The target is the ubiquinol-cytochrome c reductase iron-sulfur subunit from Hippea, possibly just one domain of it.

Target sequence: MAKTRREFLGKALSFTAAAGLASLAFPFYRFVASKSSDRTISIPLSSIDRDVVFIDNPPLFVVKTKKGYKAYDAHCTHMGCIVNYNPTSNRFECPCHGSVFDIKGERVKGPARKPLKVLTCRVVHNNLVIG

The binder is a nanobody (VHH), numbered sequentially along its chain rather than by an antibody scheme.

Starting sequence: QVQLVESGGGLVQPGGSLRLSCVASGFTLSTYSMNWFRQAPGKEREFVAGVYWGGGSTYYADSVKGRFTVSRDDAKNTVYLQMNSLKPEDTGVYYCKRKTTVDDDDLWGQGTQVTVSS

Predicted starting complex, target first:
């Protein structure tokens, strides 16, 4: 059944507009879902084989406690440099300006004035879910 | 009463060996990482060796690596420090320490004297 040129173009424009909206919705959904997924990290409990474990992306520390785990954002509260854990001193040490934090994330010395940010974490099945 | 008690120190000639023991009482050792520190006269306490909970991985100060071995026997609630090829600079009081956790502050033993002298 032949359609008028105007009706054909109208349907074609509607189809391309719908396809265009769908093509934008998928990257937006991927971005939102990816960002939500990136906020929550899941690691196996078996990978936590010492007092303090560093996770690189996003940078954070997992610290073993008597009955579970605690997590800290690895960014120094002074200027946002990634702190290092020194197992000899049992301290978090910022290489940029010399801030030092204890195992509780509390400031010991240096220019940082706030403790390390504590991240939410919980055990789900055999994994630690952070964020 | 929660405590750590070190033993096994003494006088030894250079090149000799000693084995230190640290017995924990009042708490279960198996869930804690444990450290050895030492203090020479007139100096600050310095880290010597550590052993993690669970798998028992170990780590050492550079000055003792290859000569000292730390180990744990959780069934006996005891940590050991095997000290071989002892040098005069190893002289000091050796302390066992339950590593500080988020939940628990430092717990130190009273120490045991190690003297390496000819």
């Amino acid at each position: 059944m032949a359609k008028t040129r105007r009706e054909f173009l109208g349907k074609a424009l509607s189809f391309t507009a719908a396809a265009g909206l769908a093509s934008l919705a998928f990257p937006f959904y991927r971005f939102v879902a990816s960002k939500s997924s990136d906020r929550t990290i899941s690691i196996p409990l078996s990978s936590i084989d010492r007092d303090v474990v560093f996770i690189d992306n996003p940078p954070l520390f997992v610290v073993k406690t008597k009955k579970g785990y605690k997590a800290y954002d690895a960014h120094c509260t002074h200027m946002g440099c990634i702190v290092n854990y020194n197992p000899t001193s049992n301290r978090f040490e910022c290489p940029c300006h010399g801030s030092v934090f204890d195992i509780k994330g509390e400031r010991v010395k240096g220019p940082a004035r706030k403790p390390l940010k504590v991240l939410t974490c919980r055990v789900v099945h055999n994994n630690l879910v952070i964020g | 009463q929660v405590q750590l008690v070190e033993s096994g120190g003494g006088l030894v000639q250079p090149g000799g060996s000693l084995r230190l023991s640290c017995v924990a009482s009042g708490f279960t050792l198996s869930t804690y990482s444990m450290n050895w520190f030492r203090q020479a006269p007139g100096k600050e306490r310095e880290f010597v060796a550590g052993v993690y909970w669970g798998g028992g991985s170990t780590y050492y100060a550079d000055s003792v690596k290859g000569r000292f071995t730390v180990s744990r026997d959780d069934a006996k609630n005891t940590v050991y420090l095997q000290m071989n090829s002892l040098k005069p600079e190893d002289t000091g009081v050796y302390y066992c320490k339950r590593k500080t956790t988020v939940d628990d502050d430092d717990l130190w033993g009273q120490g045991t004297q190690v003297t390496v002298s000819s």

The site combines the target's strand residues V63, K64, K70, Y72, Y85 and N90 with its loop residues D49, R50, D51, T65, K66, P87, T88, D102, I103 and K104. It is largely polar, with both charges close together. All structures and outcomes here come from prediction, and none from the lab.

Each candidate is built on and compared with the parent, the best design up to that point. Substitution positions always refer to the binder.

The first candidate combines Y to R at position 59 in CDR2 with T to M at position 100 and V to E at position 102 in CDR3. Computed binding drops sharply. In the parent, Y59 rests on target P87, T100 makes a backbone hydrogen bond to target N90, and V102 lies against target T65 and I103. The candidate has no reliable pose. Putting charges into nonpolar contacts may be costly, but no substitution can be singled out.

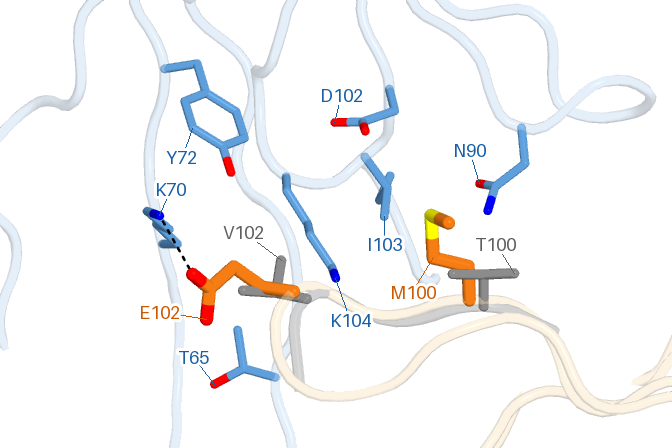
V to E at position 102 and T to M at position 100 near target T65, N90 and I103, with old side chains gray, new ones orange and target residues blue. The close-ups each come from a single predicted structure, whose polar contacts are dashed; the discussion ignores those that don't recur across predictions.

Changing T to D at position 31 in CDR1 leaves computed binding about the same. Neither side chain makes lasting contact with the target, so the new charge apparently has nothing to act on. The parent stays.

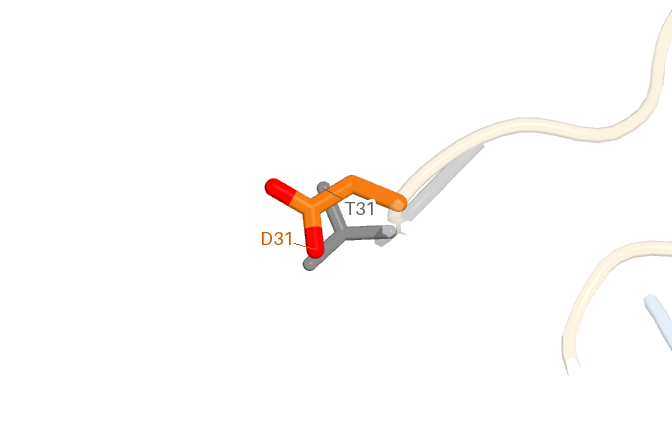
T to D at position 31, with no target residue near enough to draw.

With W to R at position 53 in CDR2 and D to Y at position 105 in CDR3, the candidate underperforms badly in silico. The parent's W53 lies against target R50 and K64 and hydrogen-bonds to target D51, while its D105 has no stable partner. No dependable pose emerges. Losing the broad indole surface could matter, but its effect cannot be separated from that of the tyrosine.

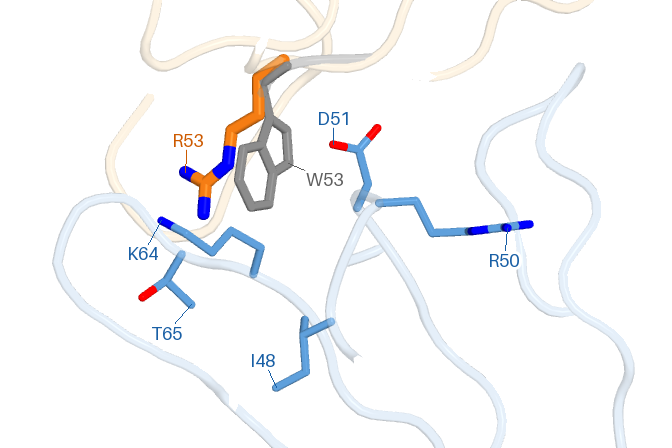
W to R at position 53, overlaid on the parent's pose, near target R50, D51 and K64.

Pairing T to D at position 31 with D to E at position 103 in CDR3 gives essentially unchanged computed binding. Binder D31 again stays clear of the target. Binder E103 keeps the aspartate's contact with target K66 and the hydrogen bond to its backbone, and the longer chain also touches and hydrogen-bonds to target T65. Either acid seems to fit, and neither substitution is kept.

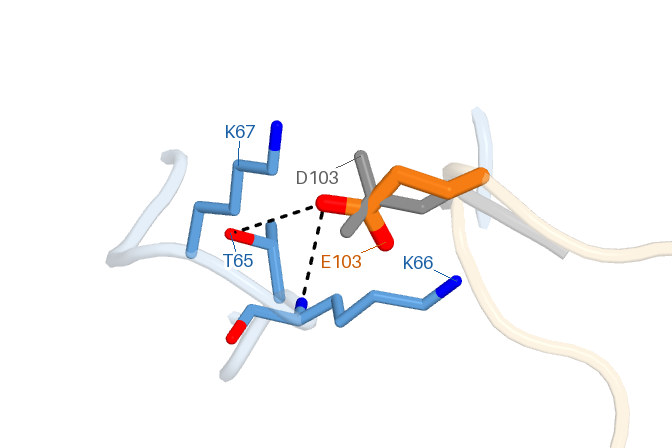
D to E at position 103 beside target T65, K66 and K67.

S to I at position 33 in CDR1 sends computed binding far down. The parent's serine hydrogen-bonds to target D51, and with isoleucine the binder has no convincing placement. A branched hydrocarbon cannot donate that bond and probably crowds a carboxylate that needs polar neighbors.

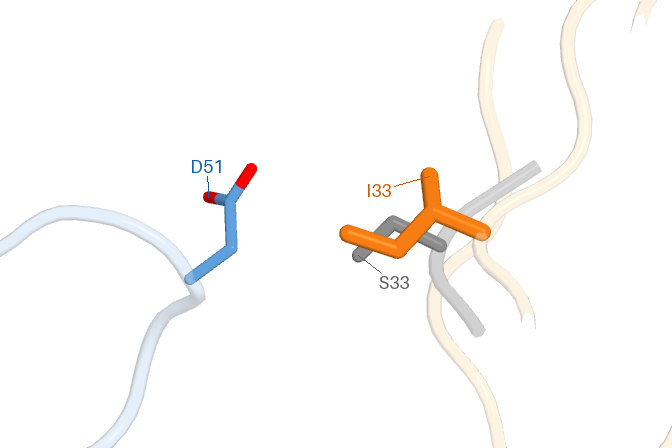
S to I at position 33 beside target D51.

After D to R at position 103, the binder performs much worse in silico. The aspartate sits against target K66 and bonds to its backbone, whereas the arginine version yields no trustworthy pose. Reversing the charge beside a lysine-rich loop plausibly turns attraction into repulsion, which fits the tolerance for glutamate here.

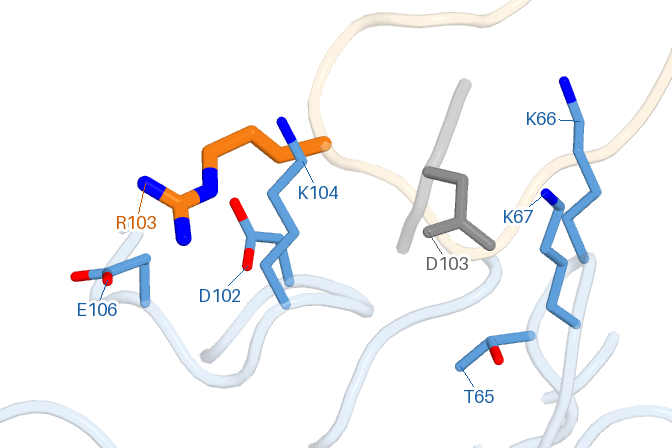
D to R at position 103, overlaid on the parent's pose, near target T65, K66 and K67.

The next candidate carries T to D at position 31, W to R at position 53 and S to K at position 57 in CDR2, and it outperforms the parent in silico. Binder D31 now grazes target K66. R53 gives up the tryptophan's contacts with target R50 and D51 and hydrogen-bonds to the backbone of target T65, still lying against target K64 despite their like charges. K57 reaches target D49, an acid well suited to lysine, where the serine had no steady partner.

The gain belongs to the combination, although the earlier result with R53 suggests that arginine's effect depends on the accompanying changes. All three substitutions enter the new parent.

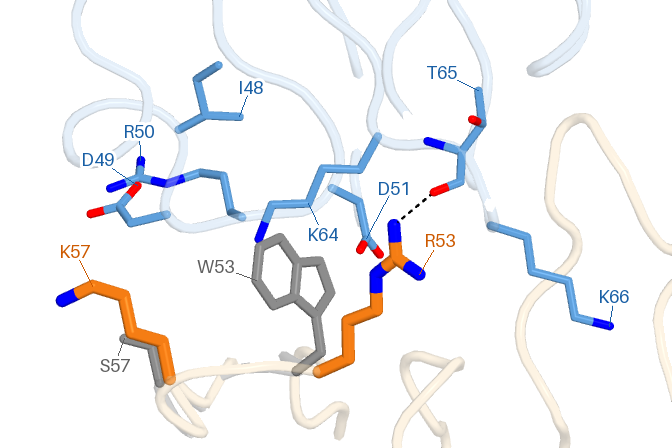
W to R at position 53 and S to K at position 57 near target D49, R50, D51, K64 and T65.

Computed binding goes up with T to E at position 100. The backbone hydrogen bond to target N90 survives, and the glutamate adds a salt bridge to target R91 and contact with target I103. Elsewhere, binder D105 gains a salt bridge to target K104. These additions appear to outweigh the closeness of the new acid to target D102. E100 is carried forward.

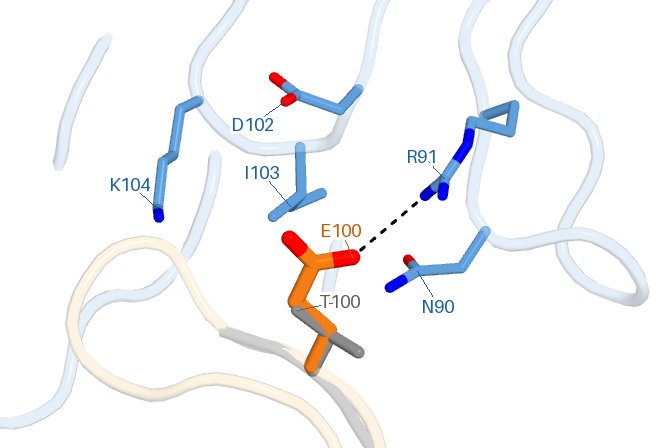
T to E at position 100 among target N90, R91, D102, I103 and K104.

Y to I at position 52 in CDR2, together with R to M at position 53, lowers computed binding steeply. Binder Y52 spans target R50 and D51, but isoleucine reaches only R50. Methionine touches target K64 without like-charge repulsion, yet cannot make the arginine's hydrogen bond to the target T65 backbone. Binder V102 also shifts from target I103 toward K70. Purely nonpolar side chains seem a poor match for this charged patch, though either could be responsible.

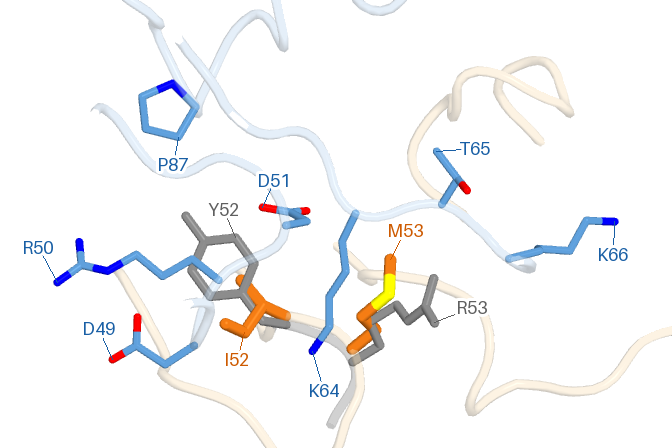
Y to I at position 52 and R to M at position 53 near target R50, D51, K64 and T65.

A candidate with R to D at position 53, E to Y at position 100 and T to I at position 101 in CDR3 falls far below the parent in silico. It replaces the residues that engage target T65, N90 and I103, along with a threonine that only brushes target I103 and K104. An acid near target K64 looks attractive on paper, but no well-defined pose is found, so the cause remains open.

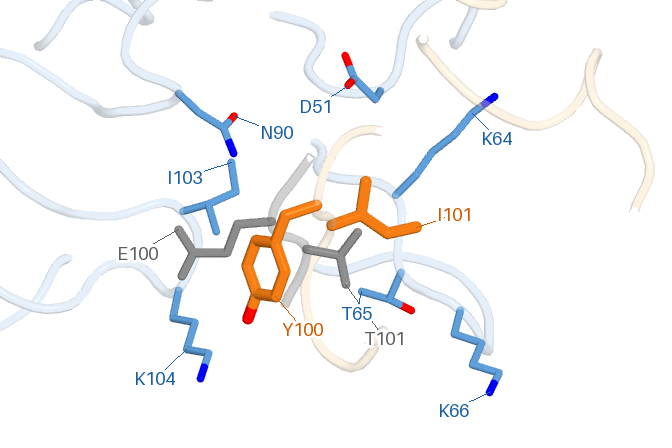
E to Y at position 100 and T to I at position 101 near target N90, I103 and K104.

G to S at position 55 in CDR2 and D to E at position 106 in CDR3 together raise computed binding. Where glycine made no steady contact, serine sits against target D49 and hydrogen-bonds to its backbone. Binder position 106 stays off the target with either acid, and the salt bridge from binder D105 to target K104 disappears. The small hydroxyl group is the likelier source of the gain, although it is not tested alone. Both substitutions pass into the parent.

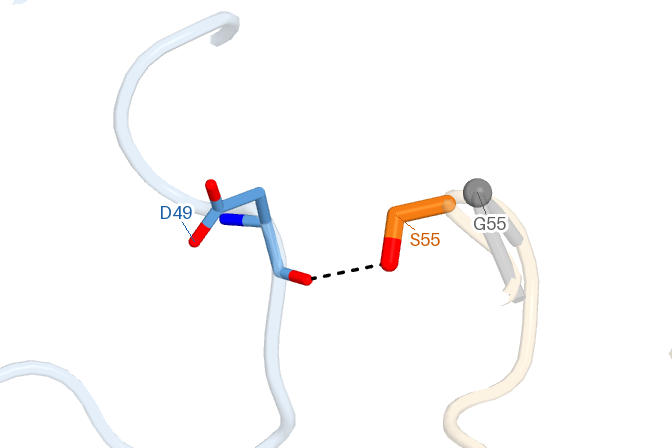
G to S at position 55 beside target D49.

With V to Y at position 102 and D to W at position 104 in CDR3, computed binding goes down heavily. The tyrosine touches target T65, K70 and K104 but misses the valine's partner, target I103. The tryptophan lies against target K66 without the aspartate's salt bridge. Binder Y32 also loses its hydrogen bond to target K66, and binder E100 leaves target D102 and I103. The large rings seem to disturb the fit more than their surface repays.

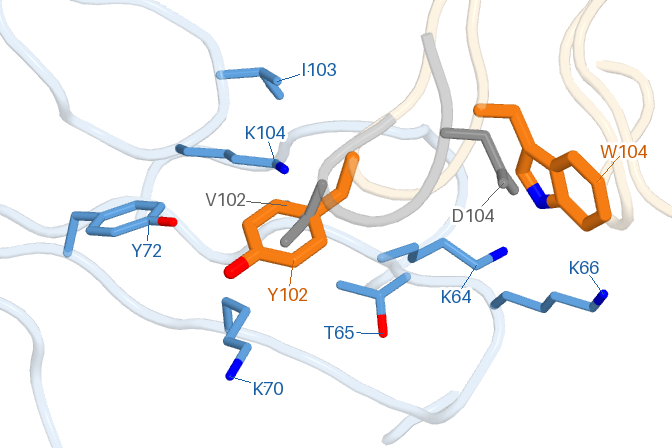
V to Y at position 102 and D to W at position 104 near target T65, K66, K70, I103 and K104.

On its own, K to L at position 99 in CDR3 underperforms in silico. The lysine forms a salt bridge with target D51, hydrogen-bonds to target Y85 and touches target N90. Leucine retains only the N90 contact. Binder R53 settles against target K64, while binder V102 loses target I103. The decline most likely reflects the missing charged tip.

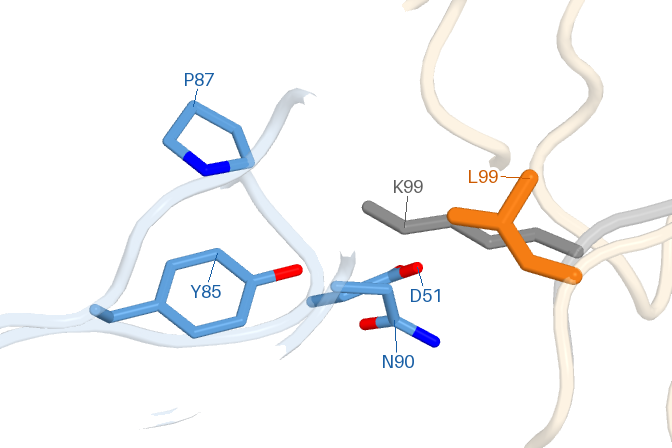
K to L at position 99 among target D51, Y85, P87 and N90.

Computed binding falls a long way with S to L at position 33 and D to Y at position 104. These remove the groups that hydrogen-bond to target D51 and pair with the charge of target K66, and the binder has no reliable pose. The result echoes isoleucine at position 33, though the tyrosine may contribute too.

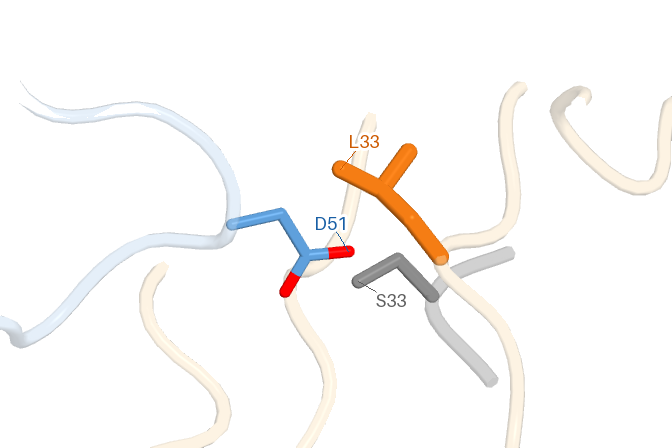
S to L at position 33 beside target D51.

Combining Y to N at position 32 in CDR1, R to Y at position 53 and D to A at position 103 gives a candidate that underperforms by a wide margin in silico. Binder N32 loses the tyrosine's hydrogen bond to target K66. Y53 covers target K64, T65 and K66 without bonding to the T65 backbone, and binder A103 touches target K67 in place of K66.

Binder D31 gains a salt bridge to target K66 and T101 meets target T65, but binder D104 loses its salt bridge and V102 leaves target T65 and I103. The rearranged contacts apparently cannot replace the original polar network.

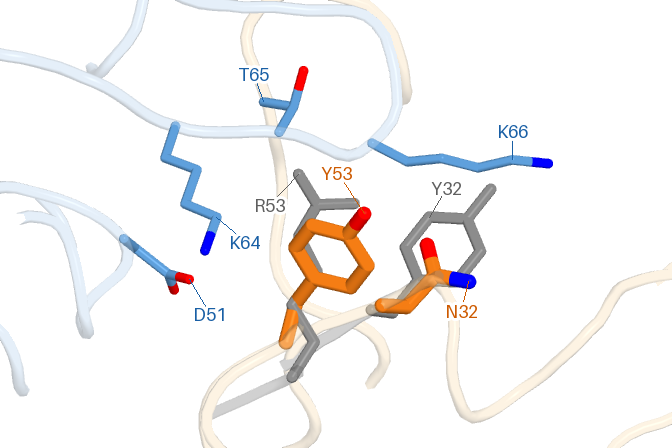
R to Y at position 53 and Y to N at position 32 near target D51, K64, T65 and K66.

R to M at position 53, K to R at position 99 and D to E at position 103 bring a large fall in computed binding. Binder R99 preserves the lysine's contacts and adds a hydrogen bond to the target P87 backbone. Binder E103 keeps target K66 and adds bonds to target T65 and the K67 backbone. However, M53 touches target K64 without the bond to T65, and binder F47 and Y59 lift off target T88 and P87. Binder V102 picks up target K70. Added hydrogen bonds may not compensate for lost packing along the edge of the site.

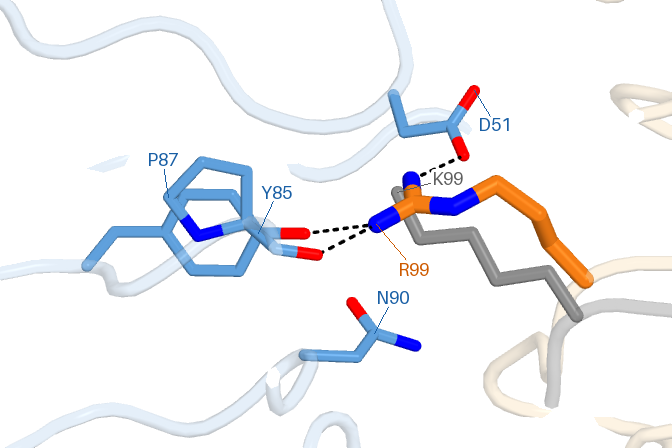
K to R at position 99 among target D51, Y85, P87 and N90.

The candidate with K to N at position 99 and D to N at position 103 does far worse in silico. Binder N99 only skims target D51 and N90, losing the salt bridge and the bond to target Y85. Binder N103 keeps the aspartate's contacts with target K66, minus the charge. Binder E100 engages target N90 more closely, and V102 trades target I103 for K70. As with leucine, position 99 seems to lack reach and charge, although neutralizing position 103 may add to the loss.

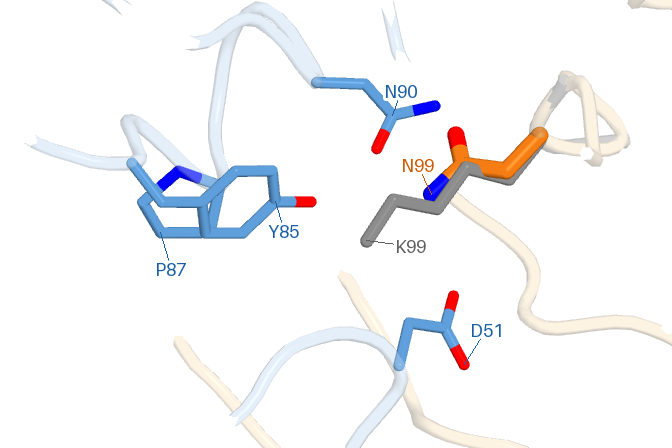
K to N at position 99 among target D51, Y85, P87 and N90.

Making K to L at position 99 and E to L at position 100 cuts computed binding drastically. The parent uses these residues to engage target D51, Y85, N90 and I103, and the candidate finds no credible pose. Since L99 alone causes a smaller decline, replacing the glutamate probably compounds the damage.

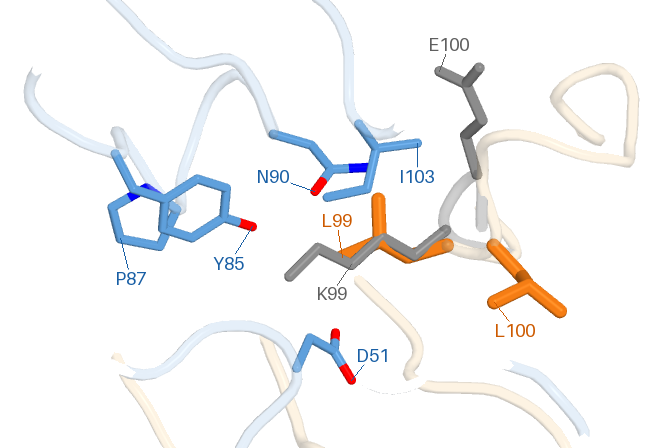
E to L at position 100 and K to L at position 99, overlaid on the parent's pose, near target D51, Y85, N90 and I103.

The best design overall carries D31, R53, S55, K57, E100 and E106. It far outperforms the starting nanobody in silico, and its interface is predicted with confidence. In this model K57 forms a salt bridge with target D49, while the earlier one from E100 to target R91 is absent.

Final sequence: QVQLVESGGGLVQPGGSLRLSCVASGFTLSDYSMNWFRQAPGKEREFVAGVYRGSGKTYYADSVKGRFTVSRDDAKNTVYLQMNSLKPEDTGVYYCKRKETVDDDELWGQGTQVTVSS

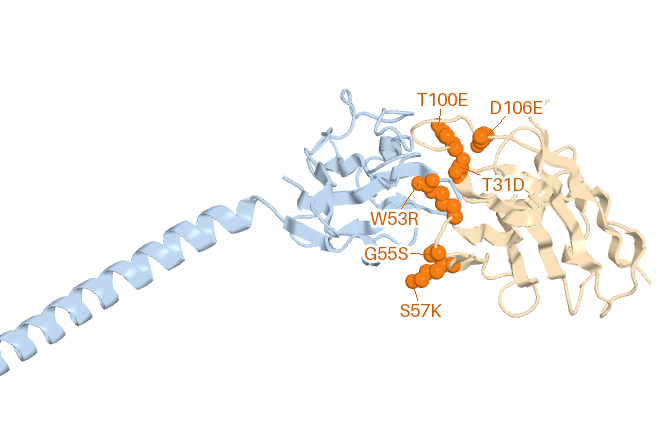
The final complex, with the target pale blue, the binder pale orange and side chains that differ from the start as orange spheres.

For this target, the predictions favor polar partners matched to each charged patch. Target D51 is best served by a small hydrogen-bond donor at binder position 33 and a long, positive lysine at 99. The target's T65 and K66 loop suits acids at binder positions 103 and 104, with Y32 and R53 supplying hydrogen bonds. Binder S55 and K57 cover target D49, and glutamate is preferred to threonine at binder position 100.

Around these, the models favor keeping binder F47, Y52, Y59 and V102 against target T88, R50, P87 and I103, respectively. They disfavor bulky nonpolar residues at binder position 33, an uncharged residue at 99 and arginine at 103. Combinations that replace the acid at binder position 104 with an aromatic ring, or R53 with methionine, also fare poorly, though those substitutions are never tested alone.